# Substitutions in a minibinder against a pyrrolo-quinoline quinone repeat protein

Target sequence: MAWAPDGTRVAGGTWEAEVLVWDPRTGELLQELIHSDQPTVQQAGFMEVVEFSPDGGHLLSGHETGSLVIWDAAGNATLRLELPDFLAGAGWSLDGGHVWAVTHDDQLLLFDVATGARTTLRRPQQFDLPDFQASAGWSLDGNHVWALTQDSQLLLFDAATGARTTLRRSRP

Starting binder: MLLIAARDKDGRRKKVFIPDDEDLEVIKEKLLDGNKPDFIVAYDSKRELIVKRKFDNGVTIEEVVDEVVEKYKEKLSQ

Modelled complex:
Amino acid sequence: MAWAPDGTRVAGGTWEAEVLVWDPRTGELLQELIHSDQPTVQQAGFMEVVEFSPDGGHLLSGHETGSLVIWDAAGNATLRLELPDFLAGAGWSLDGGHVWAVTHDDQLLLFDVATGARTTLRRPQQFDLPDFQASAGWSLDGNHVWALTQDSQLLLFDAATGARTTLRRSRP
Amino acid sequence: MLLIAARDKDGRRKKVFIPDDEDLEVIKEKLLDGNKPDFIVAYDSKRELIVKRKFDNGVTIEEVVDEVVEKYKEKLSQ
């Protein structure tokens, strides 16, 4: 569940691969967004990510299988993105110009929202530890993407160039 | 890899990832650990849906896990 920045809308994902948008004051259903664009595909599975863009003008939806969609305010899909593995997390850059995404196999990807151009910041790893989940985010200074890998490495990526710095203090 | 995504009646979620080289018998233990699931979906190694199951009318976790294992083994043999 996510709130628009102005508090006028709330959005939630279903277990039927849908995103619903409500007016929280009235309880009115404003939009019903069908994540898949293939009507013959069985609608199933959880929307792992539902996030409004920083300015509230767009909505990001992410299905657990790695399909992402960006929706405009009218409910039209403006961009469809496919991850190379199951979705672990996704979100907007602070300025709304990019979407970051992390897969279950610890890939970190950055997508330009205007073009859909993909940058792979981290390639797949050979193992996963079930008790560690990959995560990523945008730095407070707005210039970096950070990622915590499933093997507990902290990585920092320059958002403009993709240049990587490992911030881990020591390696056993 | 097999993914099983489960929820309980209160909407709490659990994900169980089973690597291709791991024994499928661990699925039962992982799903029975913690909250009882109300609903599950399962995906094969190509991230395609193989099971969608609600736990109603006396359906047991064992029966659902057996279905997941059967469907997953069918996919592996293709």

The target was a pyrrolo-quinoline quinone repeat domain-containing protein from Actinomycetes, or possibly one domain of it. The site consisted mostly of target loops, which presented aromatic side chains (W15, F46, F86) among glutamates (E16, E64 and, on a strand, E48). The 78-residue binder faced it with four strands and adjoining loops.

All structures and binding effects described here were computed, and none were measured. Below, residues belong to the binder unless marked as the target's, and the baseline is the best design at the time of each mutant.

## 1. R7E/R47K

With R7E/R47K installed, the design was predicted to be an inferior binder, and the starting sequence remained the baseline. On strand 1, R7 had rested against target W15, whereas E7 lay against target F46. In the loop, K47 kept the arginine's hydrogen bonds to the backbone of target T65 and L83. A new negative charge may have suited this acidic site poorly, but the effects of the two substitutions could not be separated.

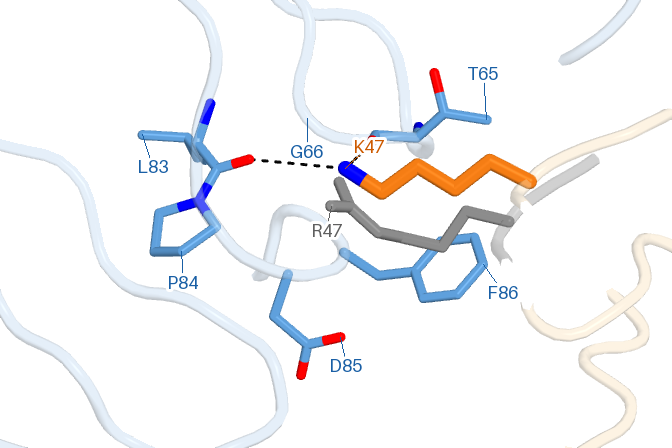
R47K beside target T65, L83, D85 and F86, with the old side chain in gray, the new one in orange and target residues in blue. Here and below, any dashes link polar atoms that lie close in one sampled model; a bond that most other predictions lack is treated as absent in the text.

## 2. V41A/Y43F

The binder bearing V41A/Y43F performed much like the baseline in the predictions and was not adopted. Both positions lay on strand 3. F43 preserved the ring's packing against target H63, E64, T65 and F86, but lacked the hydroxyl that had hydrogen-bonded to E64. V41 had only grazed the target, while A41 met target A44. The hydroxyl therefore seemed dispensable, unless the alanine compensated for its loss.

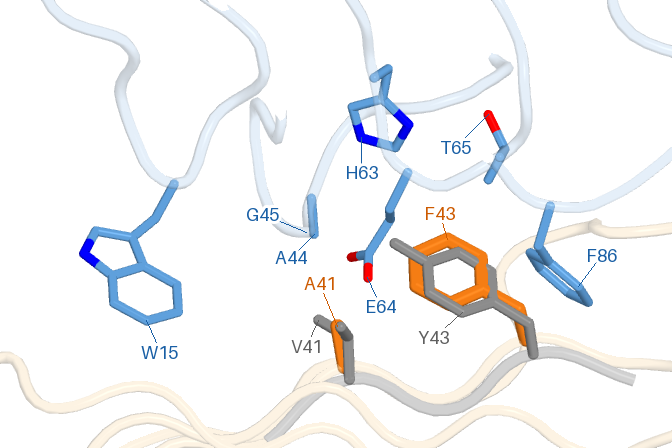
V41A and Y43F with target W15, A44, H63, E64, T65 and F86.

## 3. D21S/R47K

The prediction for D21S/R47K was a probably worse binder, so the baseline stood. Loop position 21 had no persistent contact with the target as either residue, and K47 reproduced the arginine's packing and backbone hydrogen bonds. The contacts did not explain the decline. Arginine's broad guanidinium group may fit the target backbone better than lysine's amine, or D21 may have mattered to the binder's own fold.

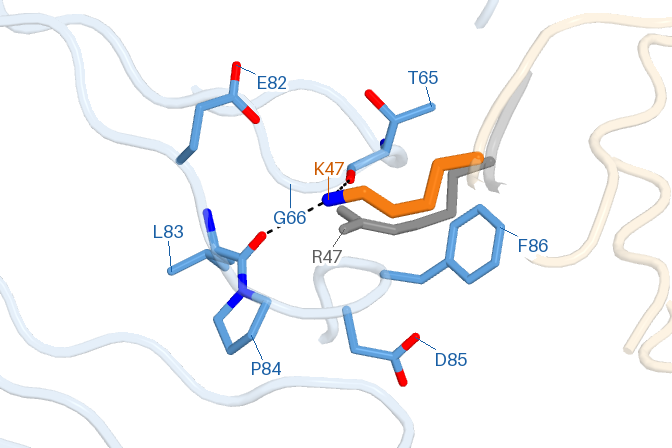
R47K near target T65, G66 and the stretch from E82 to F86.

## 4. F39K

Following F39K, the modelled complex was more stable, and this mutant became the baseline. On strand 3, lysine lay against target W15 just as phenylalanine had. Nearby, A5 and R7 settled onto target F46, with R7 leaving target W15. R13 gave up both rings and hydrogen-bonded to the backbone of target E48.

Lysine can lay its methylene chain along an indole while offering a positive charge to the ring and to an acidic surface. Either that chemistry or the rearrangement of its neighbors could account for the gain.

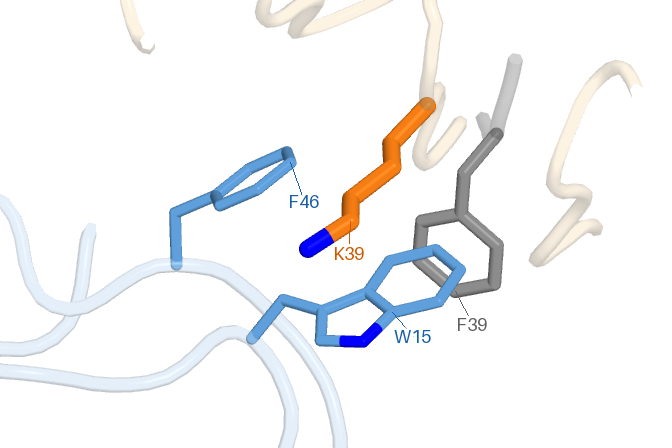
F39K with target W15 and F46.

## 5. Y43R

With Y43R installed, the design was expected to bind less well, and it was set aside. The arginine formed a salt bridge with target E64 and a hydrogen bond to the backbone of target A44. It still touched target T65 and F86, but no longer H63. Elsewhere, R47 lost a hydrogen bond to the backbone of target P84, and L49 came away from target A44. The new polar contacts apparently could not replace a rigid aromatic ring.

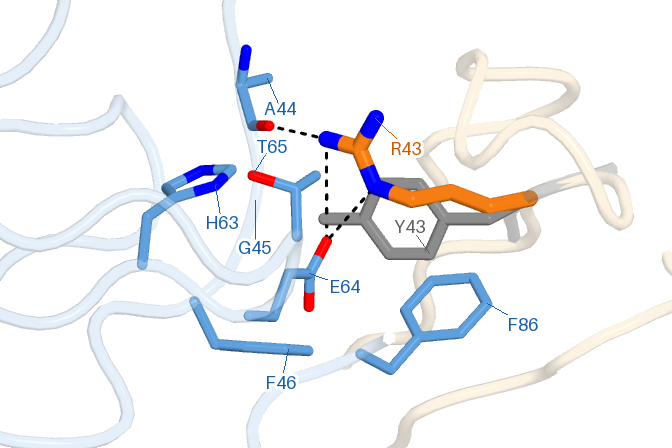
Y43R among target A44, H63, E64, T65 and F86.

## 6. L3Y/I40V

The binder bearing L3Y/I40V was computed to outperform the baseline, and both substitutions were carried forward with F39K. On strand 1, Y3 took over the leucine's contact with target F86. Position 40, on strand 3, only skimmed target W15 before and after, although its neighbor V41 now pressed against that ring. A larger surface at position 3 or a subtle adjustment of strand 3 might have helped, but neither substitution was tested alone.

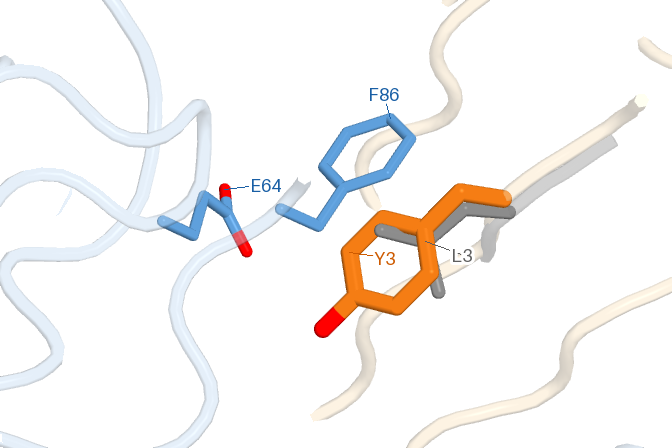
L3Y beside target E64 and F86.

## 7. V40R

V40R was assessed as probably a far worse binder and was dropped. Like valine, arginine made only glancing contact with target W15, while R13 lost its hydrogen bond to the backbone of target E48. So small a change at the interface hardly explained so large a decline. One possibility is that position 40 needed a hydrophobic side chain, such as isoleucine or valine, to support the binder's fold.

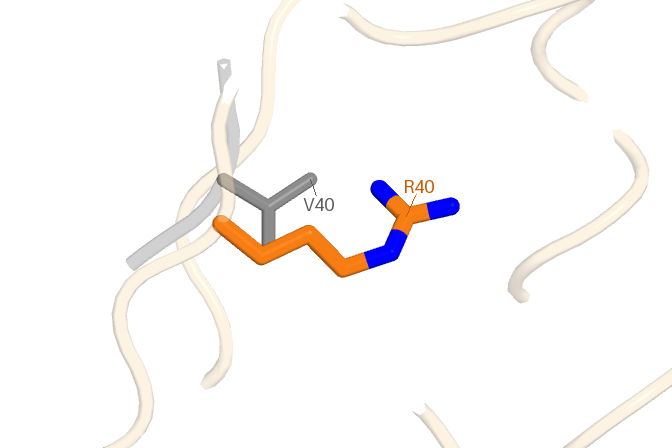
V40R, with no target residue near enough to be drawn.

## 8. I4V

Following I4V, the complex was predicted to be about equally stable, and I4 was retained. This strand 1 position had no lasting contact with the target in either form. Both residues are hydrophobic, β-branched and well suited to strands, which may be why removing one carbon made little difference.

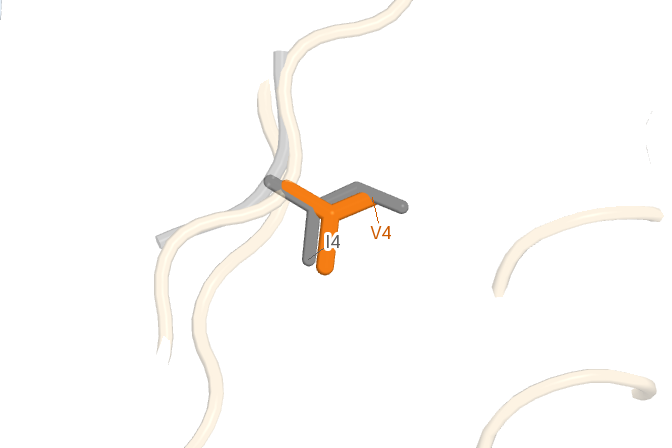
I4V, with no target residue within drawing range.

## 9. Y43L/K52M

With Y43L/K52M installed, the design was predicted to be a far inferior binder and was discarded. L43 touched target A44 and F86 but lost the tyrosine's contacts with target H63, E64 and T65. On strand 4, K52 had leaned on target W15 and A44 and formed a salt bridge with target E16. The uncharged M52 merely brushed target Q43.

The binder also shifted on the site, and V41 left target W15 and F46. Losing the ring and losing the charge could each have contributed, in unknown shares.

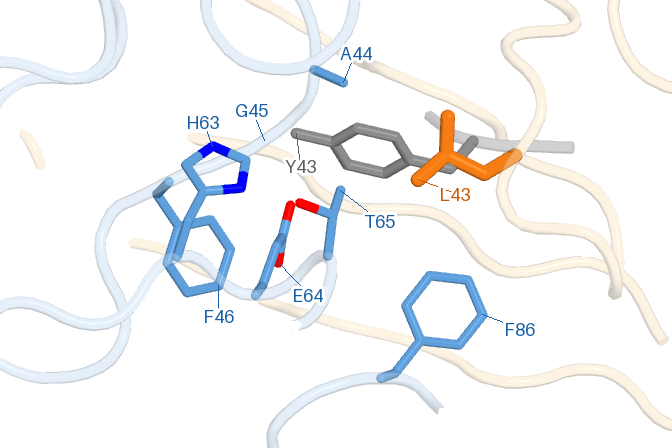
Y43L with target A44, F46, H63, E64, T65 and F86.

## 10. Y3V

The binder bearing Y3V roughly matched the baseline in predicted binding, so Y3 stayed. Valine still reached target F86. M1 lost its contact with that ring, while K15 gained a salt bridge with target E64 and L49 returned to target A44. Position 3 thus appeared not to require an aromatic residue. This raised the possibility that I40V had contributed to the gain in mutant 6, without establishing it.

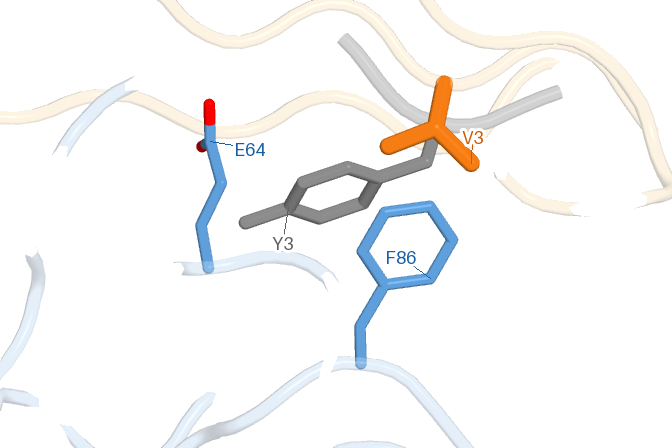
Y3V next to target E64 and F86.

## 11. K39F/R47K

K39F/R47K came out of the calculation as probably a much worse binder, leaving the baseline unchanged. F39 still lay against target W15, but the rearrangement seen in mutant 4 was reversed. A5 and R7 left target F46, R7 and R13 returned to target W15, and R13 lost its hydrogen bond to the backbone of target E48. K47 retained the arginine's contacts. The result agreed with a preference for lysine at position 39, although R47K may have added to the loss.

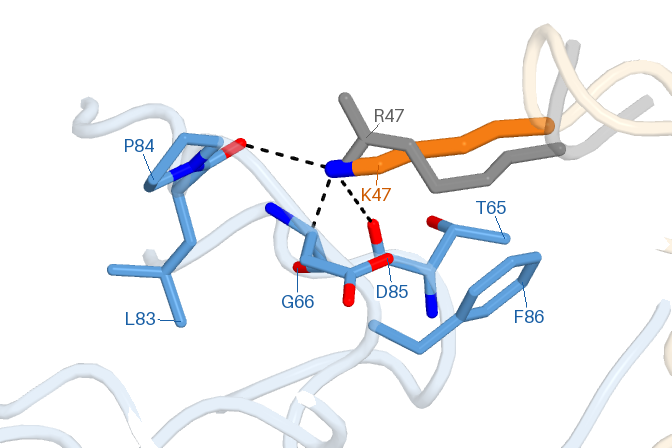
R47K alongside target T65, G66 and L83 through F86.

## 12. V41F

Following V41F, the computed complex was less stable, and valine was kept. V41 had sat against target W15 and F46. Phenylalanine held those contacts and extended to target A44 and G45, so touching more of the target brought no benefit. The bulky ring may have crowded this loop, or suited strand 3 less well than the β-branched valine.

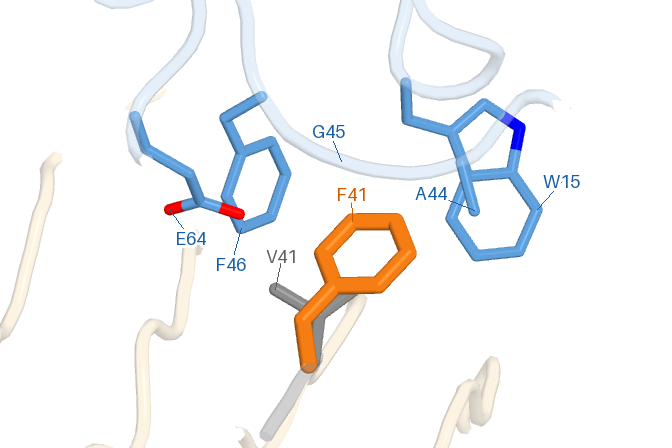
V41F among target W15, A44, G45, F46 and E64.

## 13. Y43S

With Y43S installed, the design was expected to bind far more weakly and was not taken further. Tyrosine had fitted against target H63, E64, T65 and F86 and hydrogen-bonded to E64. Serine scarcely reached target A44 and F86, and its hydroxyl did not recover that bond. Together with the phenylalanine, arginine and leucine variants, this suggested that the aromatic ring was the main contribution of position 43.

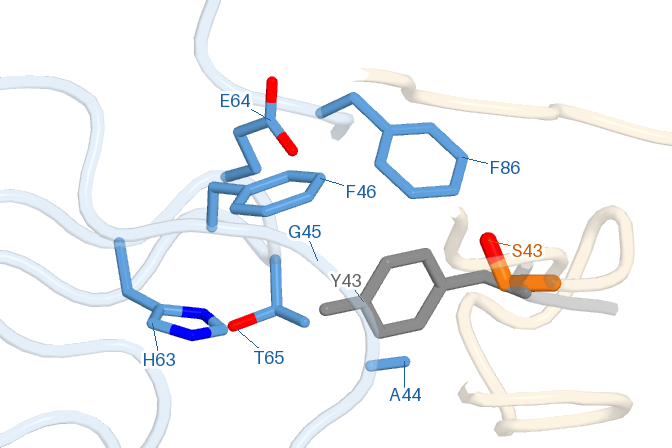
Y43S surrounded by target A44, H63, E64, T65 and F86.

## 14. A5S

The binder bearing A5S outperformed the baseline in the predictions and replaced it. On strand 1, serine maintained the alanine's contact with target F46 and added a hydrogen bond to target E64. R13 exchanged its bond to the backbone of target E48 for contact with target F46 and a salt bridge with target E64, and L49 regained target A44. The likely advantage was a donor small enough to engage the carboxylate without disrupting the packing, perhaps helped by the repositioned R13.

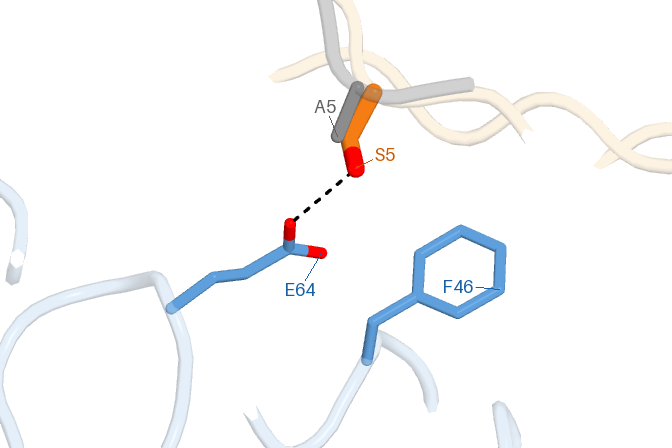
A5S with target F46 and E64.

## 15. R47K/L49Y

R47K/L49Y was modelled as probably a worse binder, and neither loop substitution was kept. K47 held the hydrogen bonds to the backbone of target T65, L83 and D85, and Y49 lay against target Q42 and A44 as leucine had. Farther off, M1 parted from target F86, and Y3 lost the hydrogen bond to target E64 that it made in this baseline. Those indirect losses may have mattered, but could not be assigned to either substitution.

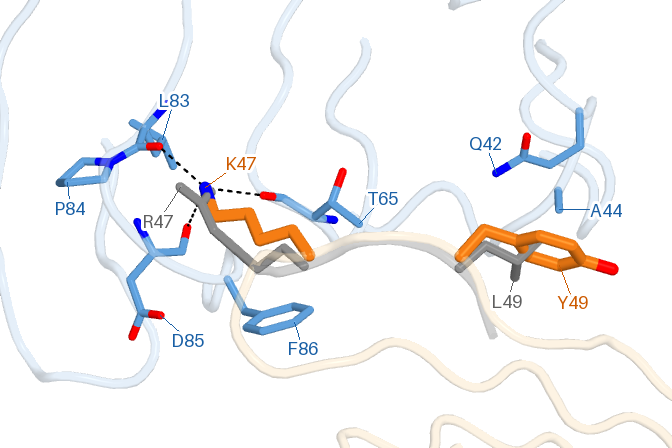
R47K and L49Y with target Q42, A44, T65, L83, D85 and F86.

## 16. R7F

Following R7F, the complex was predicted to be less stable, and R7 stayed. Both side chains rested on target F46, so the contacts offered no explanation. Arginine may have supplied a cation–π interaction or a longer-range attraction to the acidic site. Neither phenylalanine nor the glutamate of mutant 1 could provide these.

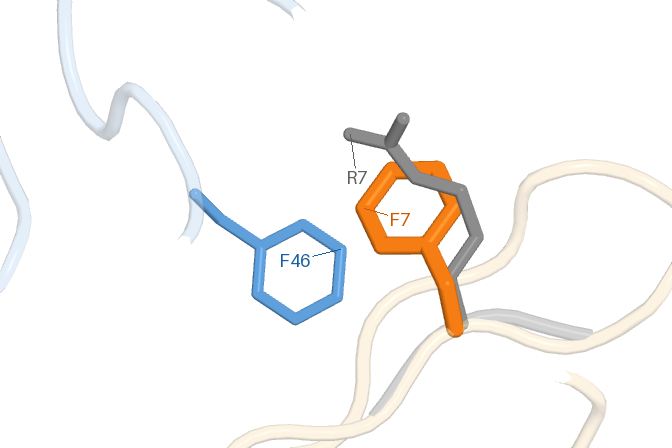
R7F beside target F46.

## Final design and the target's preferences

The best design was mutant 14, which carried L3Y/A5S/F39K/I40V. It was predicted to bind far better than the starting design, and its interface was modelled with confidence.

Final sequence: MLYISARDKDGRRKKVFIPDDEDLEVIKEKLLDGNKPDKVVAYDSKRELIVKRKFDNGVTIEEVVDEVVEKYKEKLSQ

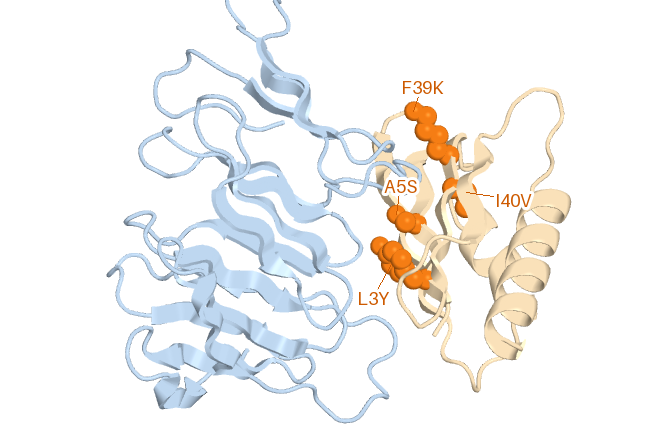
The whole final complex, with the target in pale blue, the binder in pale orange and side chains that differ from the start as orange spheres.

The predictions favored an aromatic ring at position 43 against target E64, T65 and F86, lysine at 39 against target W15, and a small hydrogen-bond donor at 5 beside target E64. Compact hydrophobic residues suited positions 40 and 41, while position 3 accepted either tyrosine or valine against target F86.

The favored design also placed positive side chains across the site: R7 on target F46, R13 and K15 at target E48, and K52 at target E16. Arginine looked the safer choice at 47, where it bound the target backbone. Every mutant containing R47K fared worse, although each carried a second substitution.

The predictions argued against a nonaromatic residue at 43, arginine at 40, and phenylalanine at 7, 39 or 41. Around target W15 and F46, they preferred cationic or small side chains to additional aromatic rings.